# A nanobody against a cyanobacterial von Hippel-Lindau beta domain protein

The target is a von Hippel-Lindau disease tumour suppressor beta domain-containing protein from Cyanophyceae.

Target sequence: MSLKNCFWTSAVILGTFATLMPVPVLAQKKHPAEEIGIRSVNGNLSTSITFVNNRQQIVKVQWLDYRGKRKFYKTLSPSEQYDQQTYLTHPWLITDTSNNSLYLFFPDAQPRTIEIQ

Starting nanobody, numbered sequentially along the chain: QVQLQESGGGLVQAGGSLRLSCTYSGQTGSIVYLGWFRQAPGKERETVATIFVSFGILQYADAVKGRFTISRDNAKDTVYLEMNSLKPEDTAVYYCASLNQLGYGYWYVNWGQGTQVTVSS

The two are predicted to dock like this:
Amino acid sequence: MSLKNCFWTSAVILGTFATLMPVPVLAQKKHPAEEIGIRSVNGNLSTSITFVNNRQQIVKVQWLDYRGKRKFYKTLSPSEQYDQQTYLTHPWLITDTSNNSLYLFFPDAQPRTIEIQ
Amino acid sequence: QVQLQESGGGLVQAGGSLRLSCTYSGQTGSIVYLGWFRQAPGKERETVATIFVSFGILQYADAVKGRFTISRDNAKDTVYLEMNSLKPEDTAVYYCASLNQLGYGYWYVNWGQGTQVTVSS
């Protein structure tokens, strides 16, 4: 009874789920960079990224730390702008509200504006 | 796409040395990271060493620091893993891989076929 009910919940996403791919609802989609263990590396070159959310959906700005783990920094509403101090060798991950990866960015040696599309 | 071909694996006594080579070809301008990975029987694949291509920044797993060296020869489109002071625990299939970026935001990983390294005690 209870196991079947839990299972049907996972299988109910018929239309879209069946046409795209069988990604479990409870599983968090990793970025390819995360799959191979990309992480922040200590560096002395300070810089900044300005994130501009040009999507119509909310996104999350997340740092990949020195162990390659996500650390949440900011939720951006549509059109919101967010300035983030960082270092050249520090990757930043953009996810949707369900923590599915959308983009990964590295800073530039000069301050960089990233328009999330 | 990027194609990767490993070579240089084999059987070696503990304390010995091996050099692995990985030749890459294709859309090599898209490569952001190159690395060596390994998988021992019954274990998950793990990172051994990587190069962040744009800045030449190297990373090593703690287990191999001081013993292994990753390097790149741009003229030969080849990445190397120099393995010294080998231990039986280093026995694994070693894979070369690239992390590639094509255009804005699109990323993919490409893997070589693997080369076996066996370290006997």

All structures and outcomes here are model predictions, and none has been checked by experiment.

## CDR3 and CDR1 around the target's Phe106

The first candidate makes W107L in the starting design, our initial template. In CDR3, Trp107 lies against the target's His31, Pro32, Leu104 and Phe106. Predicted binding is reduced. The model cannot place the mutant with confidence, so there are no new contacts to read, but leucine may be too small to replace the broad indole ring.

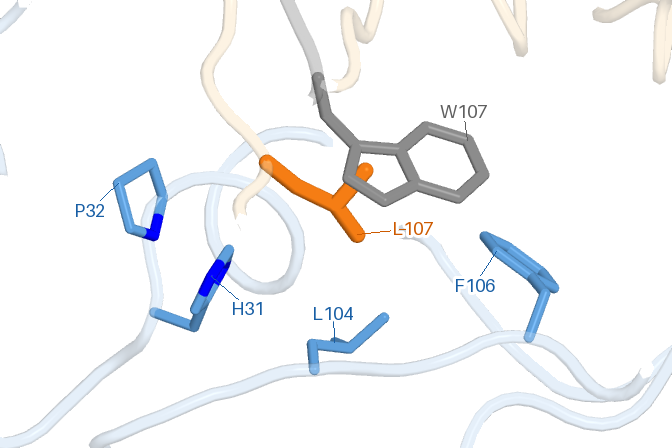
W107L near the target's His31, Pro32, Leu104 and Phe106, with the old side chain gray, the new one orange and target residues blue. In every panel, a dashed line is a polar contact in that particular model; the text follows the consensus of the predictions, so the two can differ.

W107F puts a smaller aromatic ring against the same patch. This time predicted binding is essentially unchanged, and the template keeps tryptophan. Phe107 holds the target's His31, Leu104 and Phe106 but loses Pro32, while the binder's Tyr104 comes off target Tyr103. A flat ring seems to supply most of what is needed.

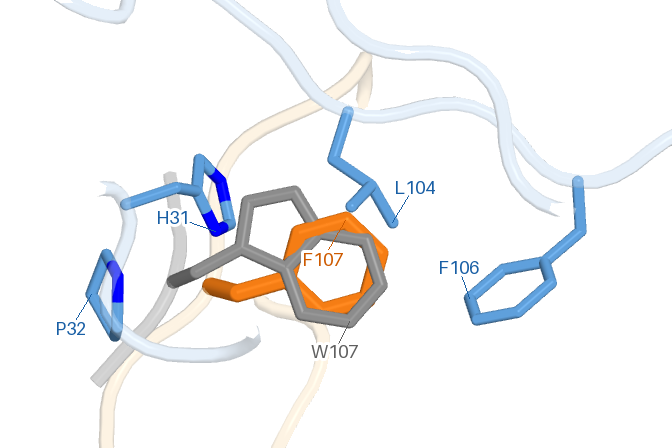
W107F with the target's His31, Pro32, Leu104 and Phe106.

In CDR1, Y33I replaces a tyrosine that rests on the target's Ile38 and Phe106. Predicted binding stays about the same, so Tyr33 remains. Isoleucine reaches both partners, suggesting that nonpolar contact matters more here than the ring or its hydroxyl.

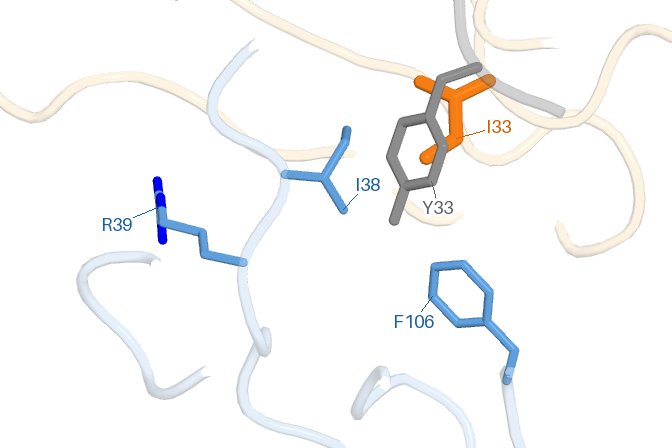
Y33I with the target's Ile38, Arg39 and Phe106.

W107I swaps the indole spanning the target's His31, Pro32, Leu104 and Phe106 for a branched aliphatic group. The result is reduced predicted binding. Ile107 keeps only His31 and Leu104, and the binder's Tyr104 loses target Phe105. Taken with leucine and phenylalanine, this suggests that the site needs an aromatic face as well as hydrophobicity.

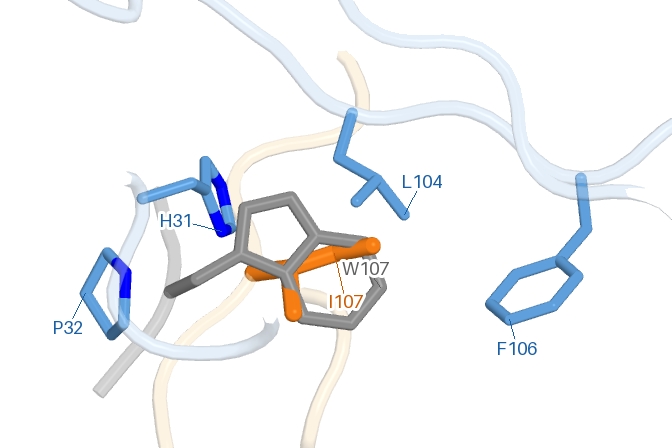
W107I with the target's His31, Pro32, Leu104 and Phe106.

## CDR2 at the target's Leu88

The next candidate pairs F55Y with Y108E. Phe55 in CDR2 sits on the target's Leu88, while Tyr108 in CDR3 only grazes target Pro32. Together they reduce predicted binding. Tyr55 still meets Leu88, Glu108 finds no lasting partner, and the binder's Phe52 picks up target Thr89. Trading an aromatic residue for a charge might unsettle CDR3, but the contacts show no clear cause and the two mutations cannot be separated.

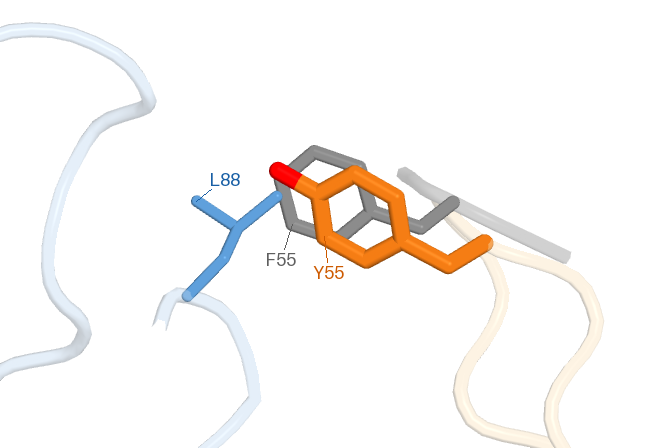
F55Y beside the target's Leu88.

F55K on its own exchanges the ring on target Leu88 for a flexible, charged side chain. There is little change in predicted binding, and the template stays. Lys55 still packs against Leu88, probably through its methylene groups, with the amine free to face solvent.

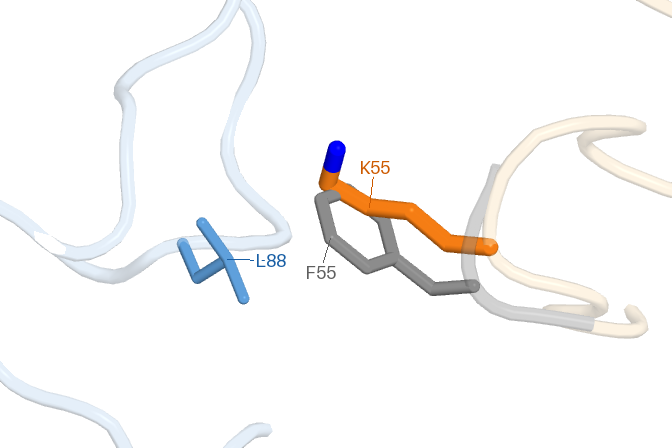
F55K beside the target's Leu88.

## The target's short helix and the loop beyond it

L99V shortens a CDR3 leucine that contacts Pro32, Ala33 and Ile36 in a target helix, along with Ile38 just past it. Predicted binding drops. Val99 touches only Ile36, and the binder's Val109 also loses Pro32. Valine is just as nonpolar in character, so the likely problem is reach.

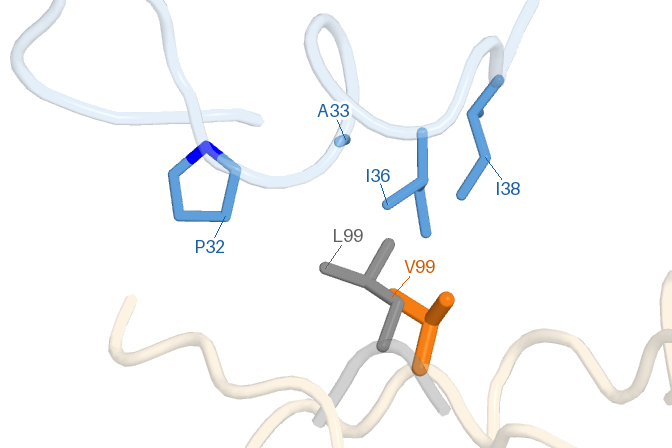
L99V with the target's Pro32, Ala33, Ile36 and Ile38.

Q59M alters a CDR2 glutamine that hydrogen-bonds to the target's Arg39 and leans on Val41. Predicted binding is effectively unchanged, and methionine is not adopted. It keeps Val41 without the hydrogen bond, so that bond either contributes little or is offset by a more hydrophobic contact.

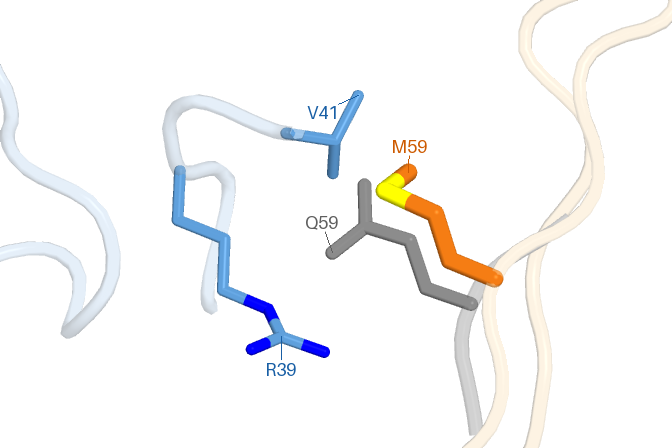
Q59M with the target's Arg39 and Val41.

With L99T, a small polar residue takes the place of the leucine covering target Pro32, Ala33, Ile36 and Ile38. This reduces predicted binding. Like valine, threonine retains only Ile36. The binder's Phe52 gains target Thr89, and its Gly105 backbone hydrogen-bonds to target His31, but these do not compensate. Both short, beta-branched residues appear to leave the hydrophobic patch underfilled.

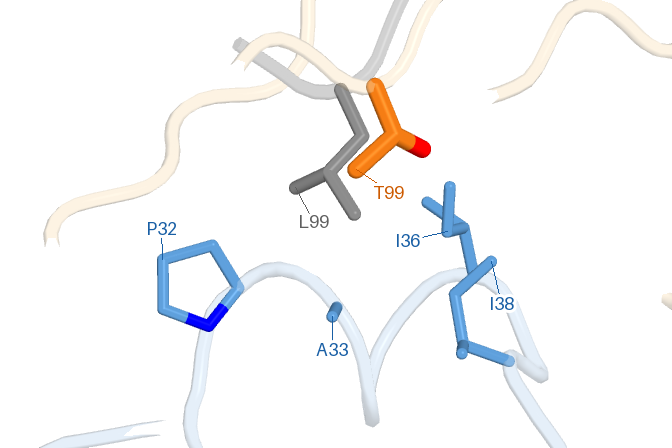
L99T with the target's Pro32, Ala33, Ile36 and Ile38.

## CDR3 on the target's strands

Y104E and V109R together introduce charges into CDR3. Tyr104 packs against the target's strand residues Tyr103 and Phe105 and hydrogen-bonds to the Glu115 backbone, while Val109 contacts target Pro32 and Ile36. Predicted binding is reduced for the pair, and no reliable bound arrangement emerges. Burying charge against either nonpolar surface could be costly, though we cannot say which mutation is responsible.

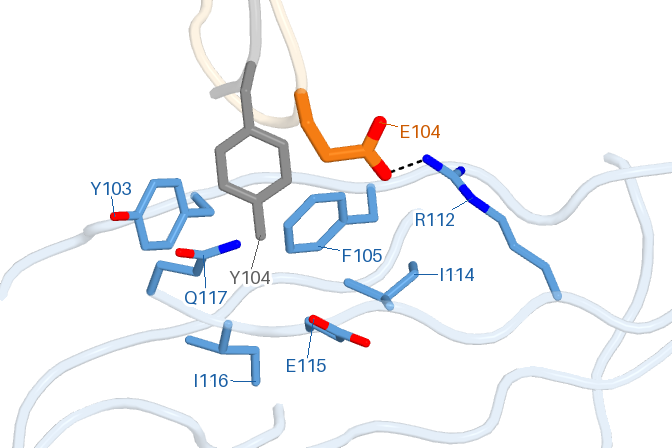
Y104E with target residues including Tyr103, Phe105 and Glu115.

Another candidate combines Y104P with W107Y, replacing both the tyrosine on target Tyr103, Phe105 and Glu115 and the tryptophan on target His31, Pro32, Leu104 and Phe106. The combination lowers predicted binding. Pro104 hardly reaches Tyr103 and Phe105, whereas Tyr107 keeps the contacts that phenylalanine made. That makes the rigid proline the likelier cause, although neither mutation is tested alone.

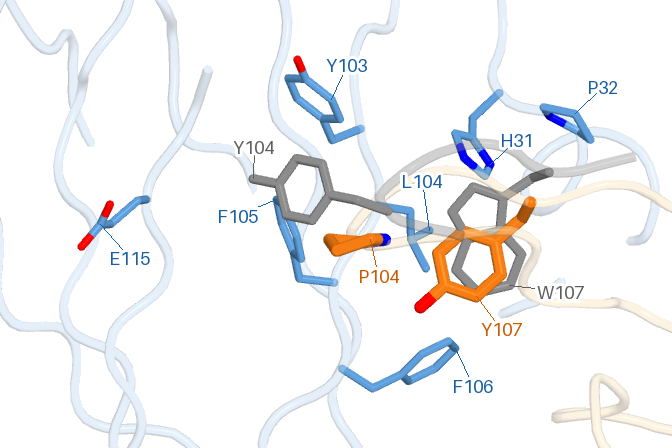
Y104P and W107Y with target residues including His31, Tyr103, Leu104, Phe105 and Phe106.

## The target's Arg39 and the CDR3 contacts

Q59Y places an aromatic ring where glutamine hydrogen-bonds to the target's Arg39 and touches Val41. Predicted binding is improved, and this candidate becomes the template. Tyr59 packs against both Arg39 and Val41. A ring can lie along an arginine side chain, offering a broad surface and possibly a cation-pi interaction, which may explain why it helps where methionine does not.

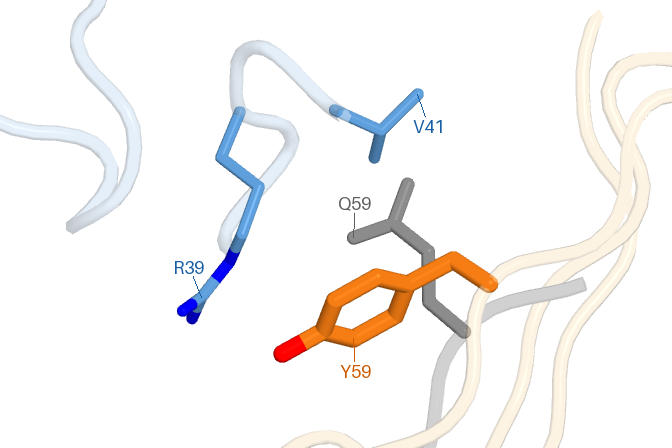
Q59Y with the target's Arg39 and Val41.

On this template, Y104V removes the CDR3 ring that contacts target Tyr103 and Phe105 and bonds to the Glu115 backbone. Predicted binding holds roughly level, and tyrosine is retained. Val104 loses the hydrogen bond but still packs on both aromatics. Nonpolar packing therefore looks like the main requirement, consistent with the weaker predictions for the candidates carrying glutamate or proline here.

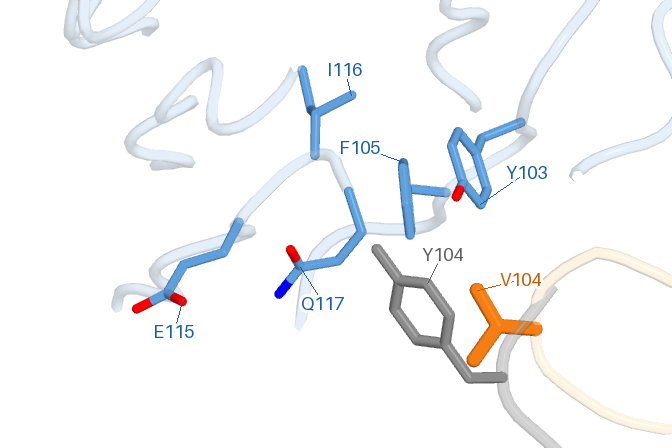
Y104V with target residues including Tyr103, Phe105 and Glu115.

V109L enlarges the CDR3 valine next to the target's Pro32 and Ile36. Here predicted binding is reduced. Leu109 keeps both partners and adds target Glu35, and the binder's Tyr106 reaches target Tyr103. However, binder Trp107 loses Pro32 and Tyr59 loses Val41. The extra bulk probably nudges the nanobody out of its better fit, so a residue can gain contacts at the expense of the whole interface.

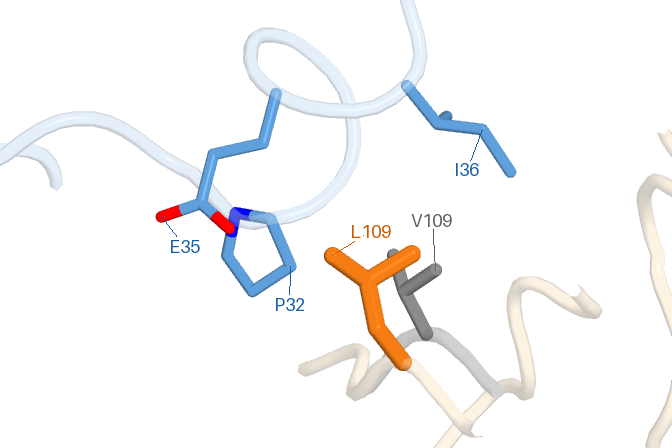
V109L with the target's Pro32, Glu35 and Ile36.

## CDR2 beside the target's Phe106 and Leu88

F52M replaces a CDR2 phenylalanine that packs against the target's Phe106. Predicted binding improves, and Met52 joins Tyr59 in the template. Methionine has the same partner, so the contacts do not explain the gain. Its flexible side chain may simply fit more easily against the target's ring.

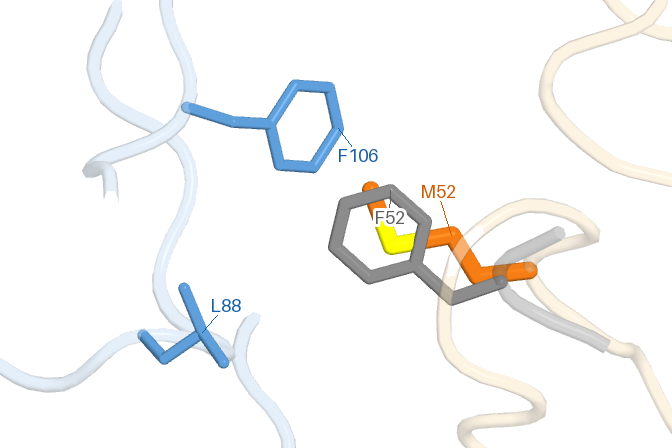
F52M with the target's Leu88 and Phe106.

F55Y now comes with Y106I. The binder's Phe55 rests on target Leu88, and its Tyr106 in CDR3 has no consistent target contact. The pair brings improved predicted binding, and both are carried forward. Tyr55 stays on Leu88, and Ile106 likewise has no regular partner. Elsewhere, binder Thr47 regains the hydrogen bond to the target's Ile36 backbone seen in the starting design, and Tyr104 adds one to the target's Gln117 backbone. A subtle shift in seating could account for this, but neither mutation can be credited alone. F55Y has now appeared in both a weaker and a stronger prediction, with different partners and templates.

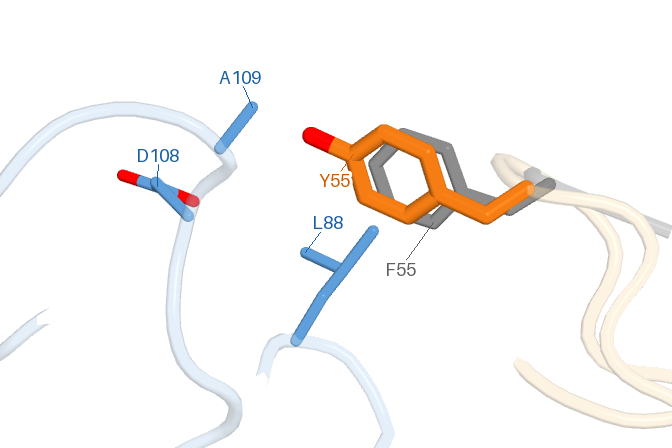
F55Y with the target's Leu88, Asp108 and Ala109.

## The assembled interface

The best design carries F52M, F55Y, Q59Y and Y106I. Its predicted binding is greatly improved over the start, and its interface is modelled with confidence.

Final sequence: QVQLQESGGGLVQAGGSLRLSCTYSGQTGSIVYLGWFRQAPGKERETVATIMVSYGILYYADAVKGRFTISRDNAKDTVYLEMNSLKPEDTAVYYCASLNQLGYGIWYVNWGQGTQVTVSS

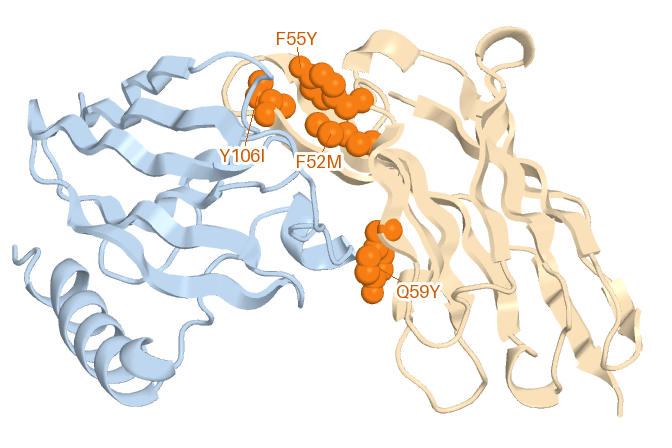
The final complex, with the target pale blue, the binder pale orange and side chains that differ from the start as orange spheres.

The predictions favor a largely hydrophobic binder surface fitted to the target's short helix and the region from Tyr103 to Phe106. Binder position 107 needs an aromatic ring, tryptophan or phenylalanine, against target His31, Leu104 and Phe106. At the helix, the models prefer leucine's reach at binder position 99 and a compact valine at 109. The binder's framework residues Phe37, Thr47 and Trp111, never varied here, also engage target Ile36.

Around target Phe106, methionine is favored at binder position 52, and either tyrosine or isoleucine serves at 33. Binder position 104 needs nonpolar packing on target Tyr103 and Phe105, with tyrosine's hydrogen bonds apparently optional. Tyrosine is preferred at 59, where in the final model it both packs against and hydrogen-bonds to target Arg39. Position 55 is more permissive, accepting even lysine on target Leu88.

The predictions argue against leucine or isoleucine at binder position 107, short side chains at 99 and extra bulk at 109. Proline at 104 and charges at 104, 108 or 109 are also best treated with caution, although the evidence against them comes only from paired mutations.